Editing a minibinder against a winged helix-turn-helix regulator

The starting design is an 85-residue minibinder with four helices and no reliably predicted way of sitting on its target, a winged helix-turn-helix transcriptional regulator from unclassified Candidatus Saccharibacteria. Every structure and every effect on binding here is computed, not measured.

Target: MKDTLDNNIHWQAMTLFTHLKHDLVKFAEQHNLNLSQLQALLSLEPNHPIPMNRLSCMVGCDASYITGVVDKLLALQLITRQESEHDRRIKTIELTEAGVQFREHLIRALSDFSNDYFSAVISSKDTSPTLLDLMNEVAITRQNKLT

Starting binder: MFEEFLSSLSPEEQKEFAERFLEVAARKFPPFVSGDIDDDELEEALEVFDALISQAGDELSEEVRAMLADGRLFYNIVLTARRSR

Modelled complex:
Amino acid sequence: MKDTLDNNIHWQAMTLFTHLKHDLVKFAEQHNLNLSQLQALLSLEPNHPIPMNRLSCMVGCDASYITGVVDKLLALQLITRQESEHDRRIKTIELTEAGVQFREHLIRALSDFSNDYFSAVISSKDTSPTLLDLMNEVAITRQNKLT
Amino acid sequence: MFEEFLSSLSPEEQKEFAERFLEVAARKFPPFVSGDIDDDELEEALEVFDALISQAGDELSEEVRAMLADGRLFYNIVLTARRSR
Repeated sequence: MKDTLDNNIHWQAMTLFTHLKHDLVKFAEQHNLNLSQLQALLSLEPNHPIPMNRLSCMVGCDASYITGVVDKLLALQLITRQESEHDRRIKTIELTEAGVQFREHLIRALSDFSNDYFSAVISSKDTSPTLLDLMNEVAITRQNKLT
Repeated sequence: MFEEFLSSLSPEEQKEFAERFLEVAARKFPPFVSGDIDDDELEEALEVFDALISQAGDELSEEVRAMLADGRLFYNIVLTARRSR
């Protein structure tokens, strides 16, 4: 049982993300979406088709779940799905013109949502390590274990 | 660059890195929302989330994988909102 160290890491991450997740689920529902559908739309860039397996990675869900996400967005006419001419096994996803406009609307609404949420909750000066600092920290730990 | 670093780690080291990264990401998230941390760091964090989810996901517990997915969602929302202005 790794309660002491892992509880601190899991507690901080779980507390922050659980609170935000509940509020974002409500936001997505107000726009006739679930969280995965919202994330998929935000992950797609205008005029930039991507493979479905890439979208699945960006949303953090498995391949079978992403099919349902894509089917919903297709039904809403916010995306198109096409086979690549170069490899018919690859399906690509692209925003429609309506999808671009809806995505821009969601982004503006999310900006208001996130500003309101965090202006009331947390303000901090952060001196936490950068990502590079974290990578170096891990490398030093590996060397110490080998000696 | 990050993919090469992650590939150099053993599965146990990847797990330790993912857990440490989640702790750092949770602490950095409020400054990202306030605008104290710039978009380049947000993009770098998203690349780390993506790499951990794709490369180390099978080695991680369901709990850690769920936290990575949630963290990626929130970081992506903030970056997307900031870059659309």

1. Would E13M+L73I make this binder worse or better at binding the target? Worse, by prediction. Helix 2 loses a charge and helix 4 gains a differently branched side chain, but neither version has a dependable pose to explain the result.

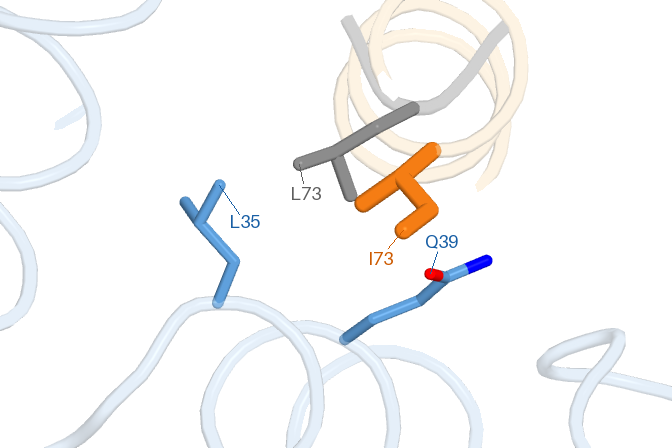
L73I near target L35 and Q39, with the old binder laid onto the new pose, the old side chain gray, the new one orange and target residues blue. Each close-up shows one of several predicted models, with close polar atoms joined by dashes; the text follows the consensus of the predictions, so the two can differ.

2. Would you expect E23P+D50E+R72E to loosen the binder's hold? Yes, the predicted hold loosens. Proline can disrupt helix 2, and R72E reverses a charge on helix 4, though with the pose unsettled these are only possible causes.

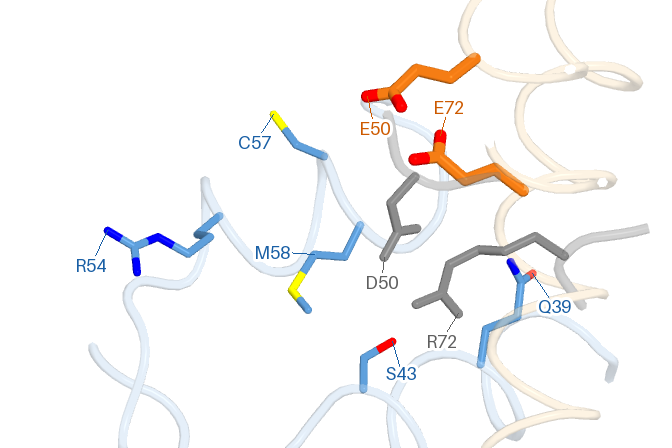
R72E and D50E, with target Q39, S43, R54, C57 and M58.

3. Is E19K+E44Y+S84K likely to gain or lose affinity? It is predicted to lose. The edits make helices 2, 3 and 4 less acidic or more basic, yet no trustworthy interface appears.

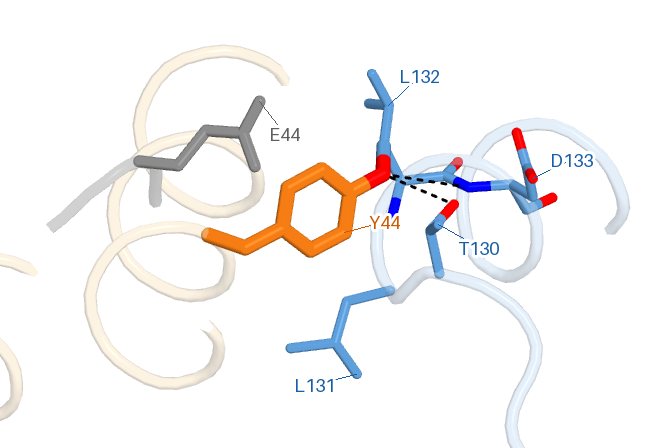
E44Y, with target T130, L131, L132 and D133.

4. Does I37L+T80V+S84D damage binding? It does; modelled binding suffers. A loop side chain is reshaped and the end of helix 4 trades two hydroxyls for a methyl and an acid, with no reliable contacts to interpret.

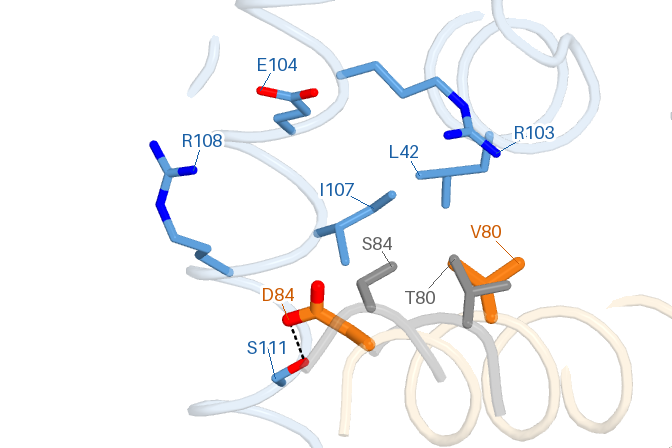
T80V and S84D, with target L42, R103, E104, I107, R108 and S111.

5. Would E16F+F17H+L73H make binding worse or better? Worse, the prediction says. Histidines replace hydrophobic residues in helices 2 and 4, which might unsettle the fold, but the binder's placement remains uncertain.

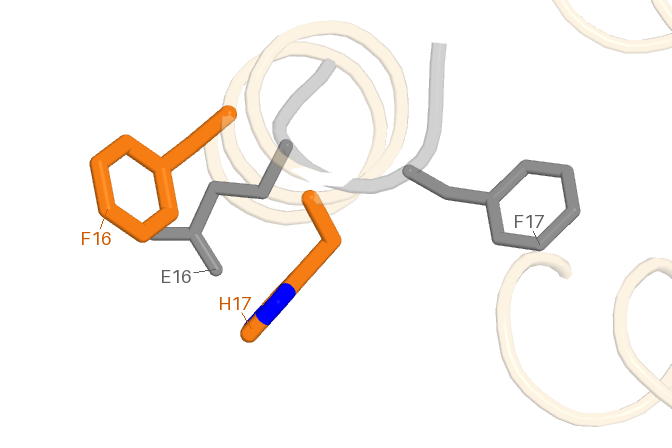
F17H and E16F, with the old binder laid onto the new pose and no target residue near enough to draw.

6. Should we expect S54R+N76Q+T80F to loosen the hold? Yes, it loosens in the model. All three side chains, on helices 3 and 4, grow larger without giving the binder a definite seat.

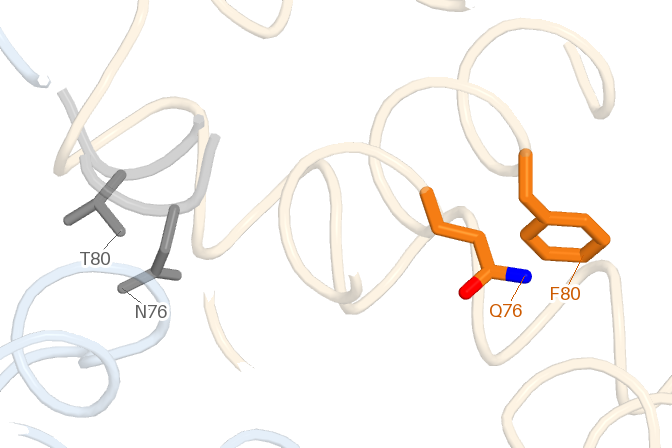
T80F and N76Q, with the old binder laid onto the new pose and no target residue near enough to draw.

7. Is V24L+D70F+G71A likely to gain affinity or lose it? A loss is predicted. Helices 2 and 4 become more hydrophobic, but the pose is still too doubtful to suggest a cause.

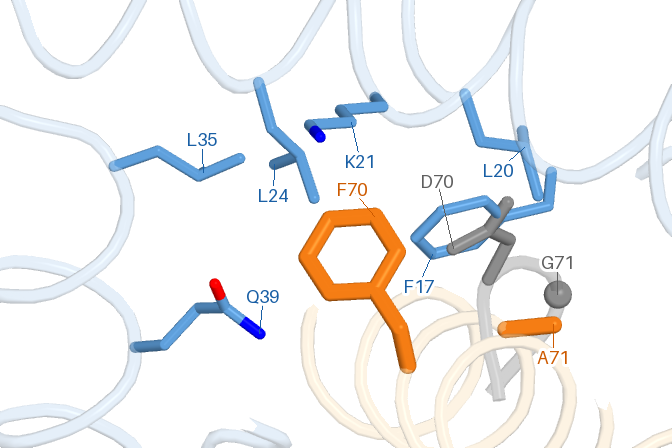
D70F and G71A, with target F17, L20, K21, L24, L35 and Q39.

8. Does V33Y+E41I+F74D harm binding? By prediction, it does. An acid replacing a ring on helix 4 could be costly if buried, though no dependable pose tells us. The starting design remains the best design so far.

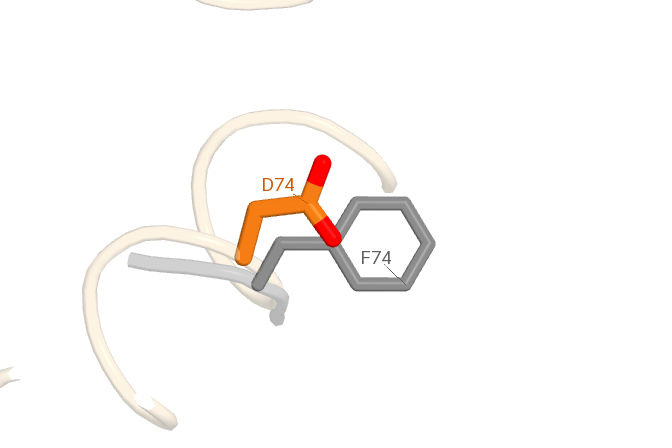
F74D, with the old binder laid onto the new pose and no target residue near enough to draw.

9. Would M67T+A81L make this a worse binder or a better one? Better, as modelled, and both edits are kept. A credible pose emerges, with T67 against the target's A13 and M14, and L81 against its I107, L110 and S111. Leucine reaches farther than alanine into this largely hydrophobic patch, so the pair plausibly anchors both ends of helix 4. Neither edit can be credited alone.

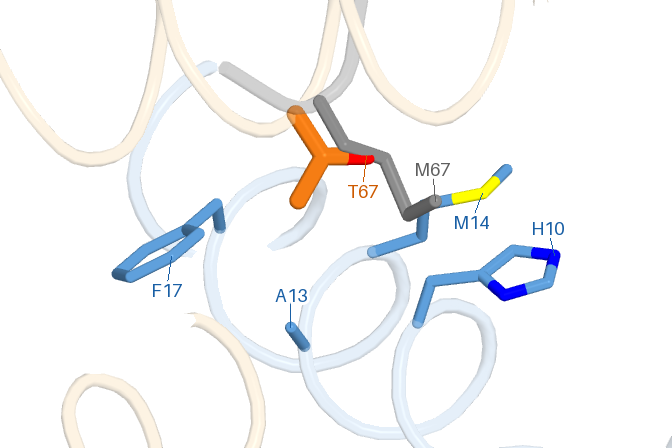
M67T, with target H10, A13, M14 and F17.

10. Would you expect F29L+G71A+S84H to loosen the hold? No, the predicted hold tightens, and all three carry forward. On helix 2, F29 lay against target L16 and L20, whereas L29 meets L16 and F118. On helix 4, glancing contacts become packing: A71 on target F17, and H84 on target I107. Binder A25 and A26 also settle onto that F17, suggesting that small side chains let both helices close around its ring.

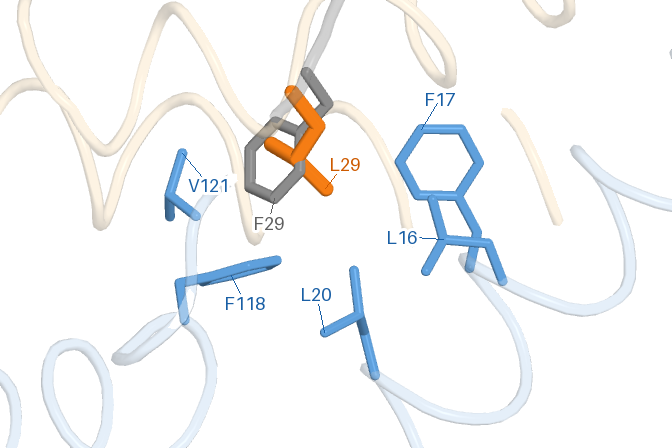
F29L, with target L16, F17, L20, F118 and V121.

11. Is V24L+P31A+F74V likely to gain or lose affinity? It gains in the prediction, becoming the best design so far. L24 keeps target P129 but gives up L134, and A31 meets target D126 as proline did. The smaller V74 trades target L24 and F118 for F17 while retaining L20. Binder K28 gains a hydrogen bond to the backbone of target P129, and binder F2 and F21 pick up target M135 and L131. The benefit may come from this overall reseating.

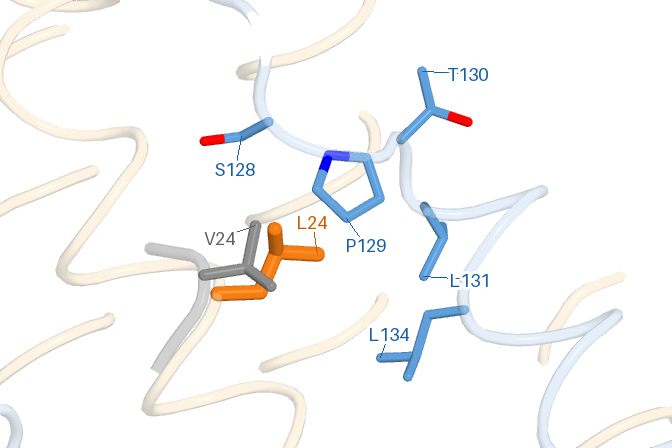
V24L, with target S128, P129, T130, L131 and L134.

12. Does E43R+T67V+H84S damage binding? It doesn't; predicted binding is about the same, and the edits are not kept. Position 43, on helix 3, has no lasting target contact either way. V67 covers target M14 and F17 just as the similarly shaped threonine does. S84 keeps target I107 but loses histidine's hydrogen bond to E104, while a new salt bridge from binder R83 to target E45 may compensate.

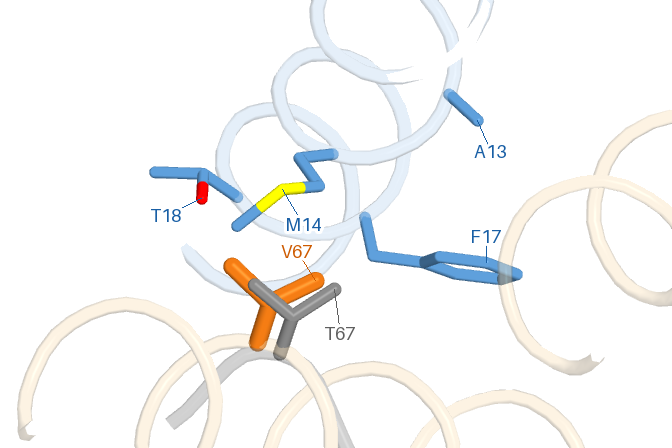
T67V, with target A13, M14, F17 and T18.

13. Would S34G+L73I+N76K make binding worse or better? Better, by prediction, and this becomes the best design so far. Position 34, ending helix 2, stays clear of the target. I73 retains target L35 and Q39 but releases L24. Where N76 only grazed target M58, the longer K76 donates a hydrogen bond to its backbone, a plausible source of the gain. L73I also appeared in step 1, so its fortunes differ with its companions and background.

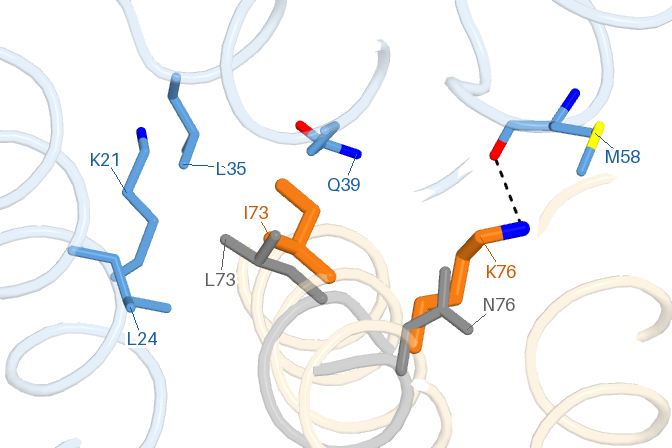
L73I and N76K, with target K21, L24, L35, Q39 and M58.

14. Would you expect A45F+D70F+I73M to loosen the hold? Yes, the predicted hold is far looser. F45, on helix 3, merely brushes target L131, and M73 keeps isoleucine's partners. D70 lay against target F17 and K21; F70 adds L20, L24 and L35. Yet binder A25, V74 and Y75 all lose target F17. The new ring may crowd its neighbors away, and it removes a negative charge beside target K21.

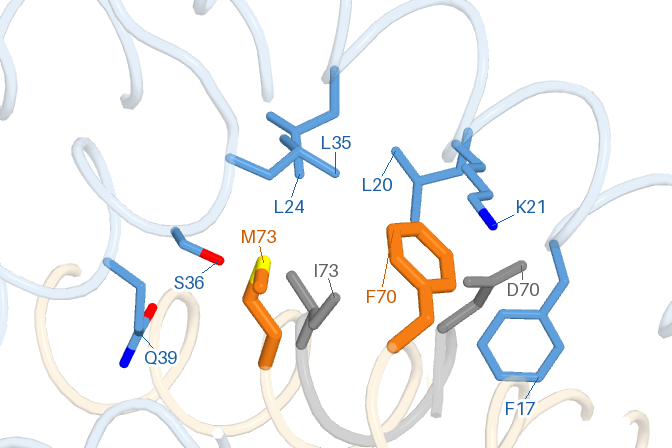
D70F and I73M, with target F17, L20, K21, L24, L35, S36 and Q39.

15. Is P30V+E63Y+T80W likely to gain or lose affinity? It is predicted to lose heavily. Position 30, on helix 2, shifts from target F118 to V121, and Y63, early in helix 4, adds target W11 to its M14 contact. W80 keeps target L42 and I107 and hydrogen-bonds to the L42 backbone, but binder L81 loses I107. Tryptophan may displace its neighbor, although the blame cannot be divided.

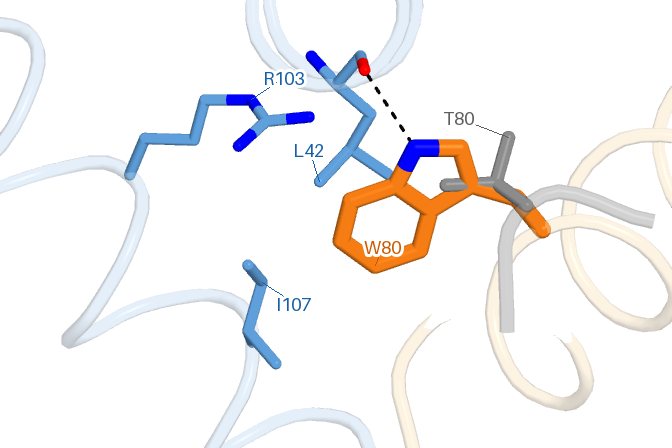
T80W, with target L42, R103 and I107.

16. Does D36L+S61D+D70F damage binding? It does; computed binding suffers. In the loops, L36 just reaches target I122 and S124, while position 61 remains out of contact. F70 spreads over the same patch as before, binder V74 and Y75 again lose target F17, and binder I73 loses target L35.

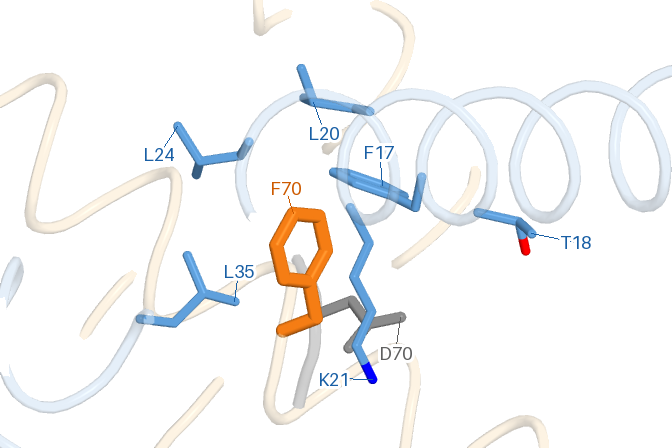
D70F, with target F17, T18, L20, K21, L24 and L35.

17. Would D36L+D70F alone make binding worse or better? Worse in the model, so the loss does not require S61D. L36 and F70 repeat their contacts, binder V74 and Y75 again leave target F17, and binder I77 leaves target L24.

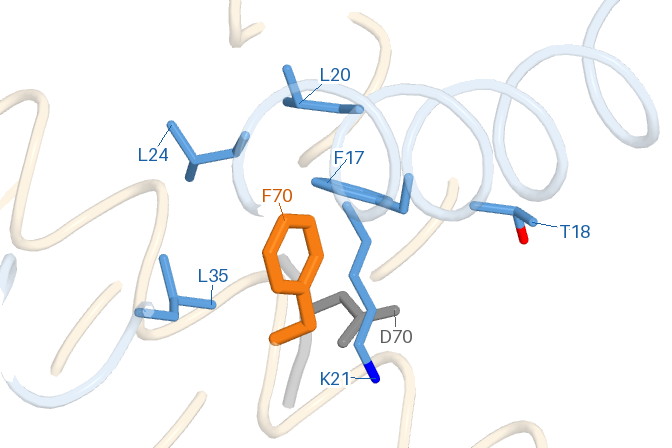
D70F among target F17, T18, L20, K21, L24 and L35.

18. Should we expect I37G+S54D+D70F to loosen the hold? Yes, the predicted hold loosens. G37 gives up a faint loop contact with target D126, and position 54, on helix 3, stays off the interface. F70 takes its familiar place as binder A25 loses target F17 and binder I73 loses target L35. D70F is never tested alone, but every variant containing it fares worse, making it the likely culprit.

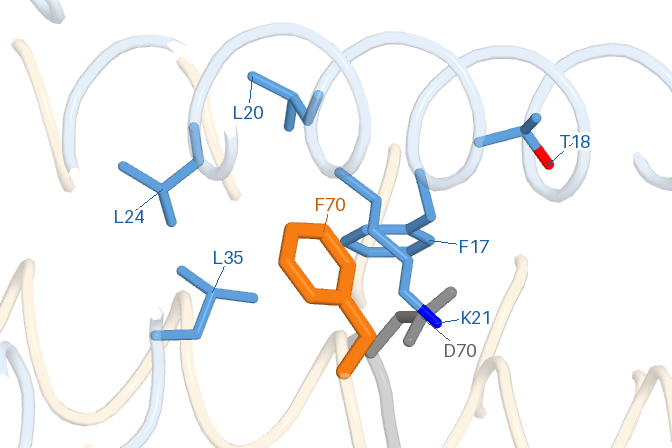
D70F beside target F17, T18, L20, K21, L24 and L35.

The best design overall comes from step 13 and combines the edits of steps 9, 10, 11 and 13. It has a confidently modelled interface and is predicted to bind far better than the start.

Final binder: MFEEFLSSLSPEEQKEFAERFLELAARKLPAFVGGDIDDDELEEALEVFDALISQAGDELSEEVRATLADARIVYKIVLTLRRHR

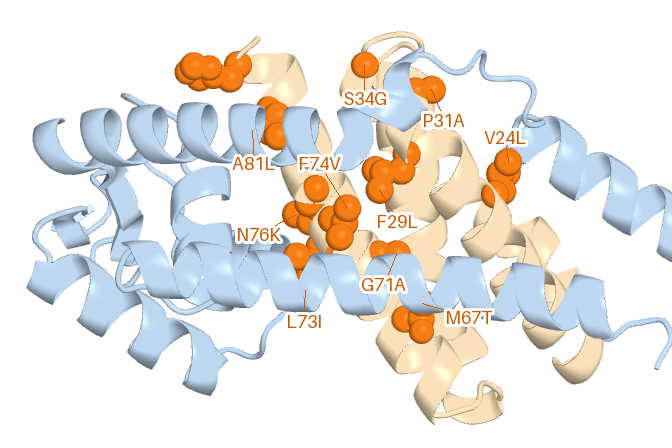
The whole final complex, with the target pale blue, the binder pale orange and side chains that differ from the start as orange spheres.

What does this target want? The predictions favor closely fitted, mostly modest side chains around its F17: binder A25, A26, A71 and V74, threonine or valine at 67, and the larger L22 and Y75. Along helix 4, they favor aliphatic I73, I77 and L81, with T80 and H84, covering target L24, L35, L42, I107 and L110. Binder L29, P30 and V33 cover target F118, while the rings of binder F2, F5, F17 and F21 lie along target L131, L134, M135 and V138.

Around that hydrophobic surface, the predictions favor long polar side chains. Binder K28, R72 and K76 reach the target's backbone at S128 and P129, C57, and M58 respectively. Binder E13 and R20 form salt bridges with target R142 and E137.

They favor keeping aspartate at 70 over phenylalanine and, less certainly, threonine at 80 over an aromatic ring. The thing to avoid appears to be bulk that wins contacts for itself while pushing its neighbors off the target.